# Mutating a nanobody against a YcfA family protein

The target was a YcfA family protein from the Parcubacteria group.

Target sequence: MSKFLSMPKLKSVSYNEFVRKLLKAGYLPIRKSKHTIYLNTKKQITIPISHKHKNDIPKGLLNKLIKEMRISREEFYNL

Starting nanobody, numbered sequentially along the chain: EVQLVESGGGLVQAGGSLRLSCVASGINFGSSMNAWYRQPPGNERDWVATIDPNDTDYADSVKGRFTVSRDNAKNTLYLQMNSLEPEDTATYYCWDDSYIIWGQGTLVTVSS

Co-folded model of the target and the binder:
């Protein structure tokens, strides 16, 4: 009943967990310098990830990255 | 200095099995995330499986037939491939996220 306004909360994820989900979603690492570029050729989307986030991906960045992947939060967490 | 070397590929009949190995030098798999990819002839690289200290995960097309594992003492990643199908024919690559490197690949050919 009180879940009327309940939405999946954005939870932080580790760098390793985020990258695992990227690979599962069909992204291929293709370049390195200060960023690794993850390319999904079927969707034609690139996701740059800085190695500065080795522990956790900040929630603000995570929200932006999920939107760039063109998937829902639910889909992202189920990866 | 840092490299990954895949091995164990070859020609196998449909229904057969192979075990691929990926030996790392110059790096330590320890807490890394590793993956297997494959590139079928004339196609792009496709994700096959991941392993990290907590989890393994598989592409739907190989689930139940392939098993990824890791022996950190030997710094070696494995892919056990059972019930092989002609569609599994590809060059198989291992990958390490800590150094964002790929191996040279090992060819698996599954004949019908």
């Amino acid at each position: 009943m009180s879940k009327f306004l309940s939405m999946p909360k954005l939870k932080s994820v580790s760098y390793n967990e985020f990258v695992r989900k990227l690979l599962k979603a069909g992204y291929l690492p293709i370049r390195k310098s200060k960023h690794t570029i993850y390319l999904n050729t079927k969707k034609q989307i690139t996701i740059p990830i800085s190695h500065k986030h080795k522990n956790d991906i900040p929630k603000g960045l995570l929200n932006k990255l999920i939107k760039e992947m063109r998937i829902s939060r639910e889909e992202f967490y189920n990866l | 200095e840092v490299q990954l070397v895949e091995s164990g590929g070859g020609l196998v009949q449909a229904g057969g099995s192979l075990r691929l190995s990926c030996v790392a030098s110059g790096i330590n798999f320890g807490s890394s995330m590793n993956a297997w990819y494959r590139q079928p002839p004339g196609n792009e690289r496709d994700w096959v499986a991941t392993i990290d200290p907590n989890d393994t995960d598989y592409a739907d097309s190989v689930k139940g037939r392939f098993t990824v594992s890791r022996d950190n003492a030997k710094n070696t990643l494995y892919l056990q491939m059972n019930s092989l199908e002609p569609e599994d024919t590809a060059t198989y690559y291992c990958w390490d996220d800590s150094y964002i490197i790929w191996g040279q690949g090992t060819l698996v050919t599954v004949s019908s």

All structures and outcomes described here were predicted by computation, and none was measured.

## Y99L and I100S

In the binder's CDR3, Tyr99 grazed target Lys32, while Ile100 lay against target Lys32 and Thr36. Once Y99L and I100S were introduced, the predicted interaction strengthened greatly, making this the running best. Leu99 only brushed target Arg31, but Ser100 sat against Arg31 and hydrogen-bonded to Thr36. Binder Tyr37 and Trp102 also gained contacts with target Pro29. The smaller serine may have let the loop settle, though this design could not separate the two mutations.

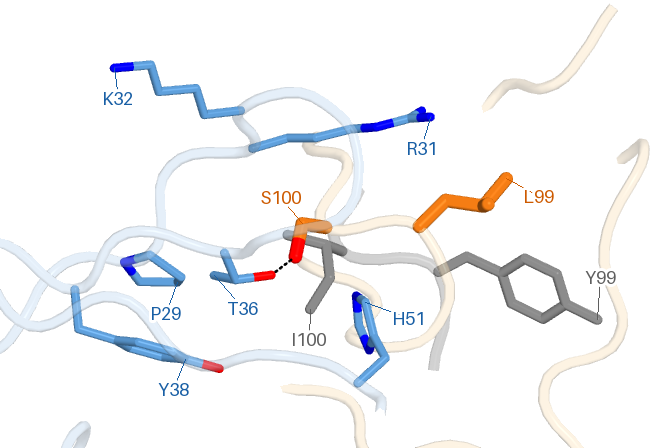
Y99L and I100S near target Arg31, Lys32 and Thr36, with old side chains gray, new ones orange and target residues blue. Each close-up shows one of several predicted models, with close polar atoms joined by dashes; the text follows the consensus of the predictions, so the two can differ.

## W95V and S100D

Binder Trp95, in CDR3, rested on target Leu23 and Pro29, and Ser100 contacted target Arg31 and Thr36. The W95V/S100D variant was predicted to be far less able to bind. No reliable pose emerged, so there were no new contacts to read. Valine would cover much less hydrophobic surface than tryptophan, but either mutation could have been responsible.

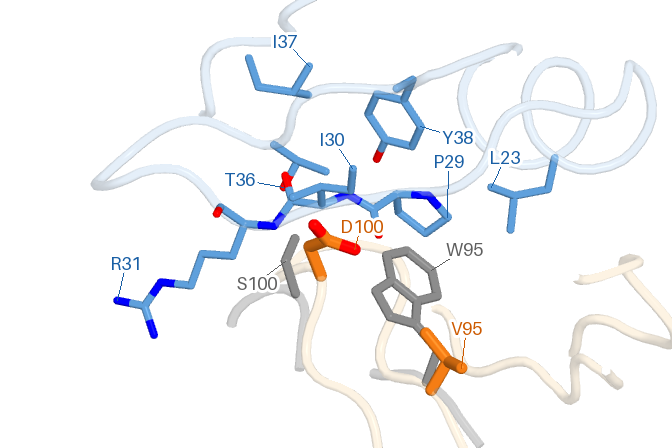
W95V and S100D laid onto the earlier pose, near target Leu23, Pro29, Arg31 and Thr36.

## D55Q

Asp55, in the binder's CDR2, had no stable contact with the target. With D55Q, the binder was expected to bind more tightly, and the mutation was carried forward. Gln55 hydrogen-bonded to target Glu17 and leaned on Arg20. A longer, neutral amide can donate a hydrogen bond to a carboxylate that aspartate would repel, which probably explains the gain.

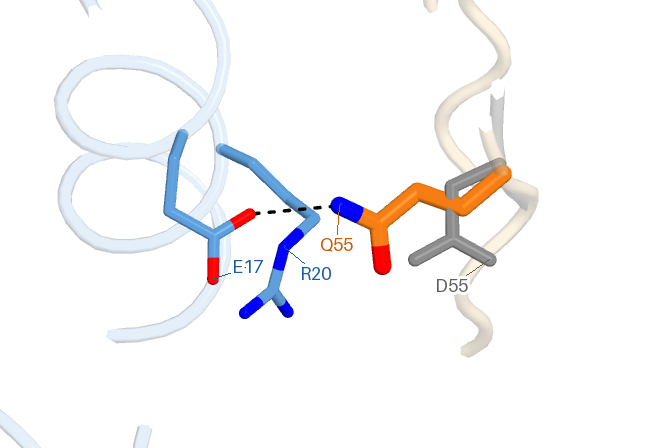
D55Q beside target Glu17 and Arg20.

## S100L

Binder Ser100 was tucked against target Arg31, hydrogen-bonded to Thr36. Introduced into the running best, S100L produced a predicted loss in binding. Leu100 touched the target from Pro29 through Lys32, but the bond to Thr36 disappeared, as did binder Trp102's hydrogen bond to the target Pro29 backbone. The extra bulk seemed to unsettle its neighbors.

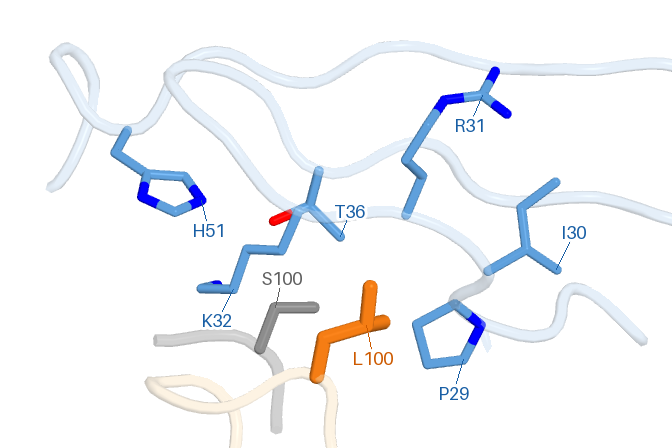
S100L among target Pro29, Ile30, Arg31, Lys32 and Thr36.

## S100I

This mutation restored the binder's original isoleucine in place of the serine contacting target Arg31 and Thr36. Once it was introduced, the modelled interaction weakened sharply. Ile100 reached only target Lys32, and binder Tyr37 and Trp102 lost hydrogen bonds to the backbone of target Tyr27 and Pro29, respectively. Since Leu99 remained, this suggested that serine had supplied much of the first design's gain.

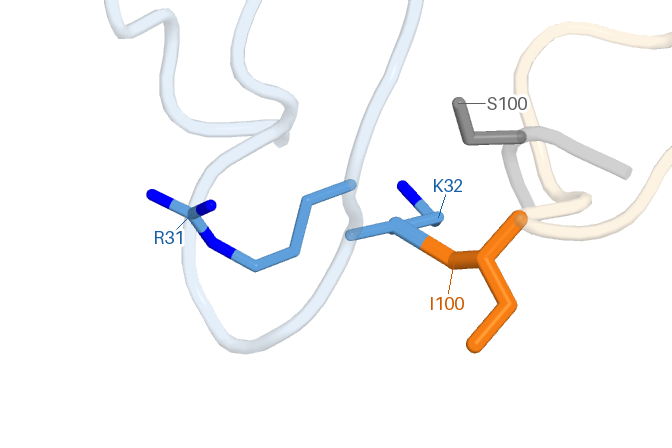
S100I near target Arg31 and Lys32, with the old binder laid onto the new pose.

## S100D

Here aspartate alone replaced binder Ser100, the partner of target Arg31 and Thr36. The S100D variant was predicted to be less able to bind. The nanobody docked differently, with Asp100 against target Met7 and salt-bridged to Lys67, so the original site apparently accommodated the carboxylate poorly. The loss was smaller than with W95V included, hinting that Trp95 mattered, although that earlier design also lacked Gln55.

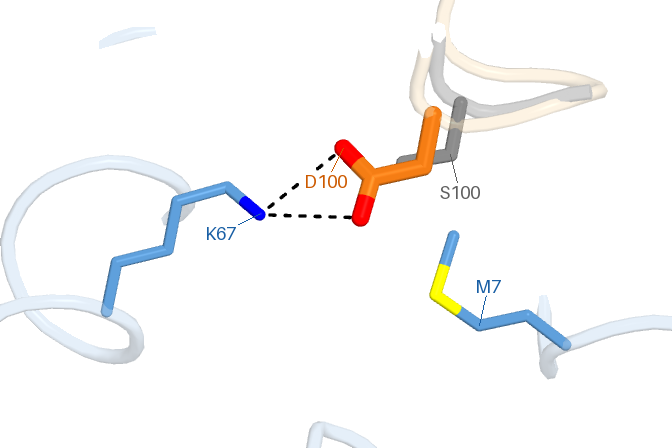
S100D near target Met7 and Lys67, with the old binder laid onto the new pose.

## M33F and D57E

Binder Met33, in CDR1, lay on Asn16, Val19 and Arg20 of a target helix, and Asp57, in CDR2, formed salt bridges with its Arg20 and Lys24. With M33F and D57E, the binder was expected to bind much less tightly. Phe33 additionally reached target Leu23 and Glu57 kept both bridges, but binder Gln55 slipped off target Arg20. Two larger side chains may have crowded the helix, though the contacts hardly explained so large a loss.

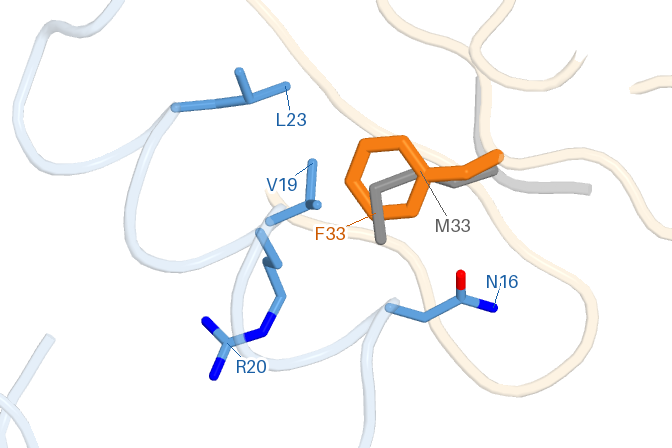
M33F against target Asn16, Val19, Arg20 and Leu23.

## S100R

Arginine next replaced binder Ser100 beside target Arg31 and Thr36. Introduced into the running best, S100R produced a large computed loss in binding. The pose changed, and Arg100 hydrogen-bonded to target Gln44 instead. A long, positive side chain was presumably a poor fit beside the target's Arg31 and Lys32.

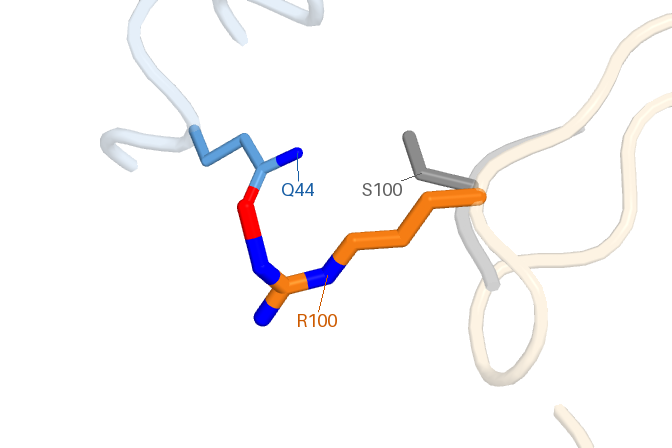
S100R near target Gln44, with the old binder laid onto the new pose.

## D57E

Binder Asp57 both packed against and salt-bridged target Arg20 and Lys24. Once D57E was introduced alone, the predicted interaction weakened. Glu57 retained the bridges but no longer packed against Lys24, suggesting that length mattered as well as charge. The milder loss also implied that M33F had added to the cost of the double mutation.

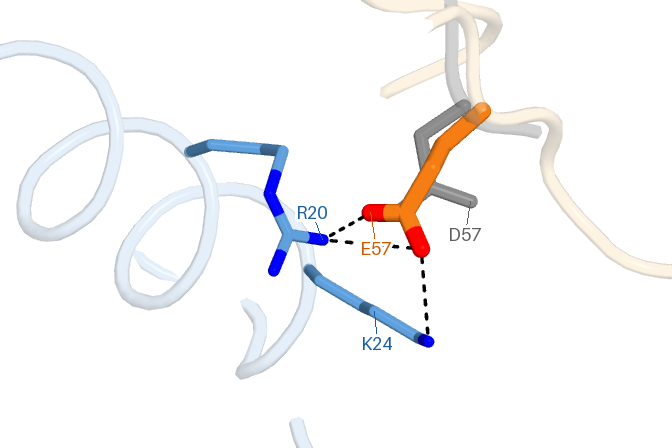
D57E facing target Arg20 and Lys24.

## D97K

Asp97, in the binder's CDR3, rested against target Tyr15 and hydrogen-bonded to it. The D97K variant was predicted to be much less able to bind. The binder shifted to another pose, where Lys97 found no lasting partner. Reversing the charge probably sacrificed a good hydrogen-bond acceptor while bringing a cation toward an already basic surface.

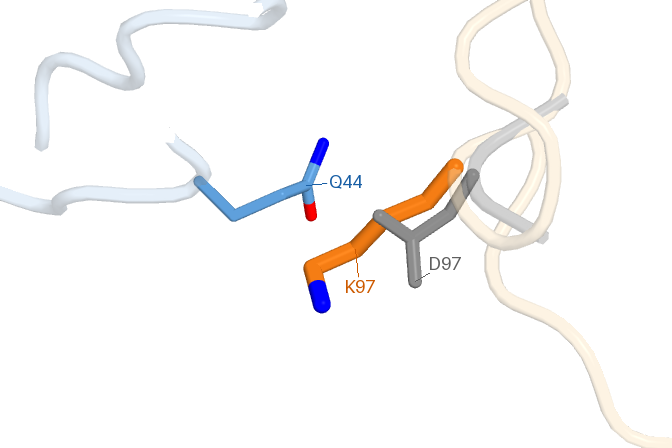
D97K with target Gln44, the old binder laid onto the new pose.

## P53M and S100D

Binder Pro53, in CDR2, only skimmed target Asn16, while Ser100 met target Arg31 and Thr36. With P53M and S100D, the binder was expected to bind less tightly. Met53 made no persistent contact, and Asp100 again lay by target Met7 and Lys67 in an altered pose. This resembled S100D alone, so the methionine offered no evident rescue.

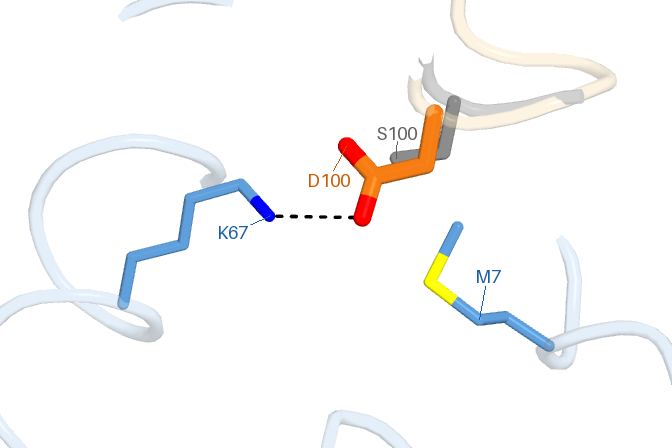
S100D near target Met7 and Lys67, with the old binder laid onto the new pose.

## D57Y

Binder Asp57 paired its negative charge with target Arg20 and Lys24. Introduced into the running best, D57Y produced a large predicted loss in binding. The complex could not be placed with confidence. A bulky, neutral ring cannot form either salt bridge, which likely explains why it fared worse than glutamate.

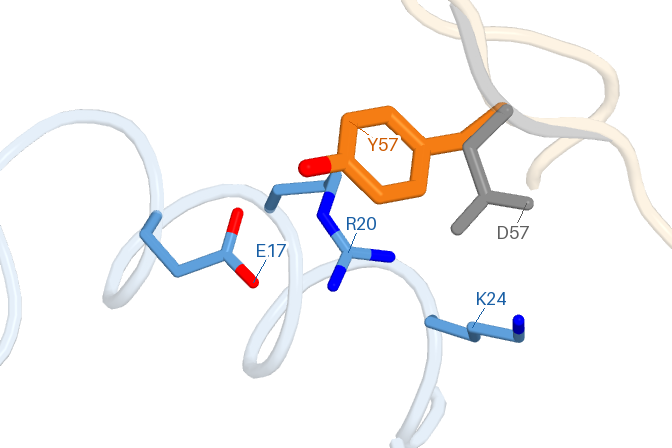
D57Y laid onto the earlier pose, near target Glu17, Arg20 and Lys24.

## I101Y

Ile101, in the binder's CDR3, had no consistent target contact. Once I101Y was introduced, the modelled interaction weakened. Tyr101 made none either, but neighboring Ser100 left target Arg31 and Thr36 for Lys32, losing its hydrogen bond. The effect was probably indirect, through the shape of the loop.

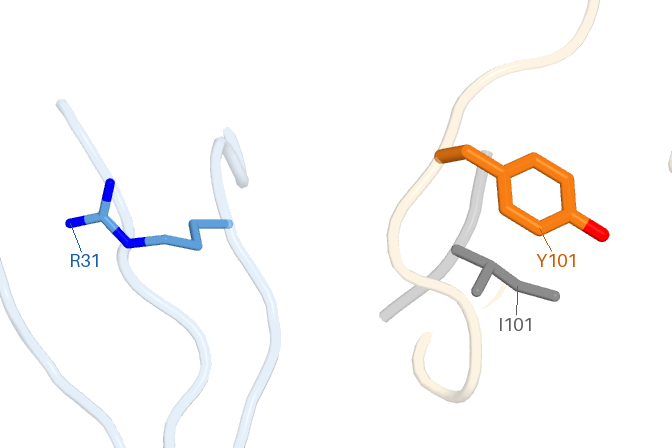
I101Y near target Arg31.

## S100E

Glutamate was substituted for binder Ser100, which contacted target Arg31 and Thr36. The S100E variant was predicted to be less able to bind. Yet Glu100 kept a hydrogen bond to Thr36 and added salt bridges to target Arg31 and Lys52. Elsewhere, binder Trp95 lost target Leu23, and binder Met33 traded target Asn16 for Leu23. Fitting the longer side chain may have cost more than the bridges returned.

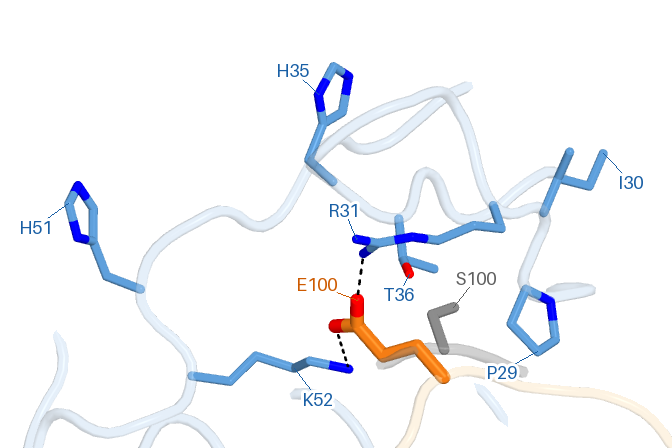
S100E among target Arg31, Thr36 and Lys52.

## S98L

Ser98, in the binder's CDR3, made only glancing contact with target His51. With S98L, the binder was expected to bind less tightly. Leu98 found nothing to rest against, and the contacts offered little explanation for the loss.

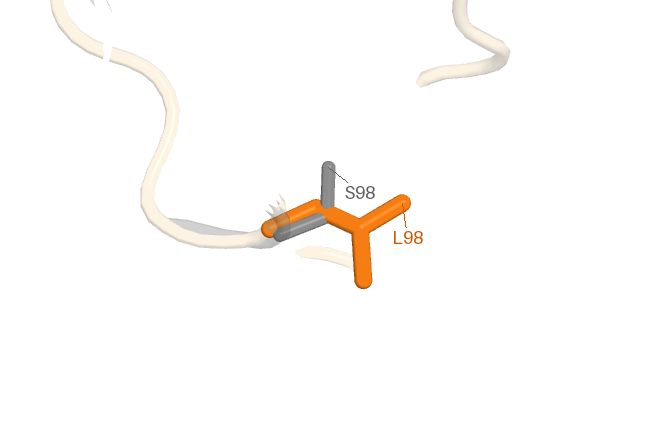
S98L, with no target residue close enough to be drawn.

## M33L

Binder Met33 lay across target Asn16, Val19 and Arg20. Introduced into the running best, M33L produced a predicted gain in binding and was kept. Leu33 held the same contacts, while binder Ser31 gained a backbone hydrogen bond to target Asn16, binder Asp52 reached that same residue, and binder Trp95 reached target Val19. Compact leucine probably let the surrounding loops close onto the helix, where phenylalanine may have been too large.

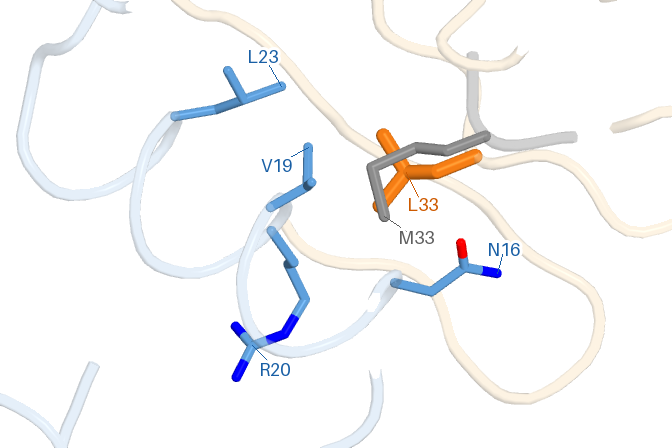
M33L against target Asn16, Val19, Arg20 and Leu23.

## T50D and L99F

Binder Thr50, in CDR2, lightly touched target Arg20 and Leu23, and Leu99 made a backbone hydrogen bond to target Arg31. Once T50D and L99F were introduced, the predicted interaction weakened. Binder Asp50 and Asp52 both salt-bridged target Arg20, but binder Leu33 and Asp52 lost target Asn16, and binder Tyr37 lost target Leu23. Phe99 merely grazed Arg31, without the hydrogen bond. The new bridges apparently did not repay these losses, though neither mutation could be singled out.

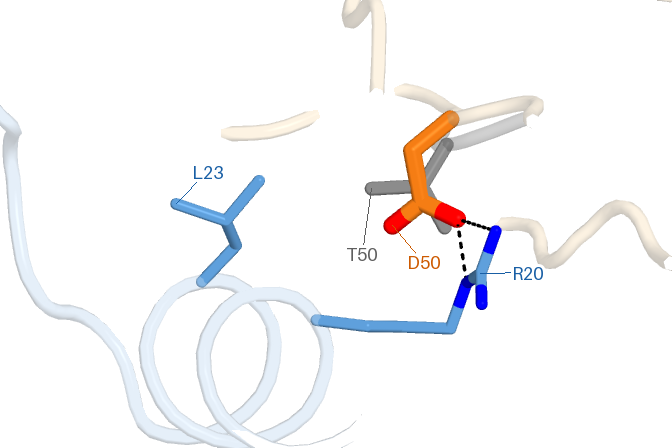
T50D beside target Arg20 and Leu23.

## What this target wants from a binder

The best design carried M33L, D55Q, Y99L and I100S, and was predicted to bind far better than the start, with a confidently modelled interface.

Final sequence: EVQLVESGGGLVQAGGSLRLSCVASGINFGSSLNAWYRQPPGNERDWVATIDPNQTDYADSVKGRFTVSRDNAKNTLYLQMNSLEPEDTATYYCWDDSLSIWGQGTLVTVSS

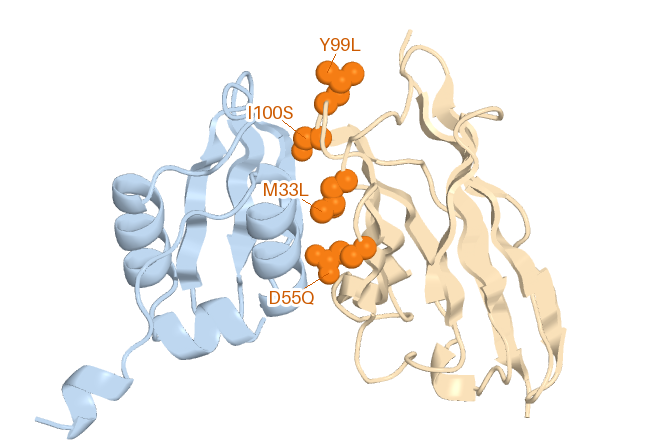
The final complex, with the target pale blue, the binder pale orange and side chains that differ from the start as orange spheres.

Along the target helix, the predictions favored a compact hydrophobic residue at binder position 33, a neutral amide at 55 for target Glu17, and a short acid at 57 for target Arg20 and Lys24. Binder Asp97 was preferred to lysine opposite target Tyr15.

Binder Tyr37, Trp47, Trp95 and Trp102 together covered the hydrophobic patch of target Leu23, Leu28 and Pro29. These aromatics looked worth keeping, although only Trp95 was mutated, and never alone. Beside target Arg31 and Thr36, binder position 100 favored small, uncharged serine over every alternative tried.

The predictions argued against added bulk at binder positions 57, 98, 100 and 101, and against positive charge at 97 or 100. New salt bridges were no guarantee of improvement, since they repeatedly came with a changed pose or lost packing elsewhere.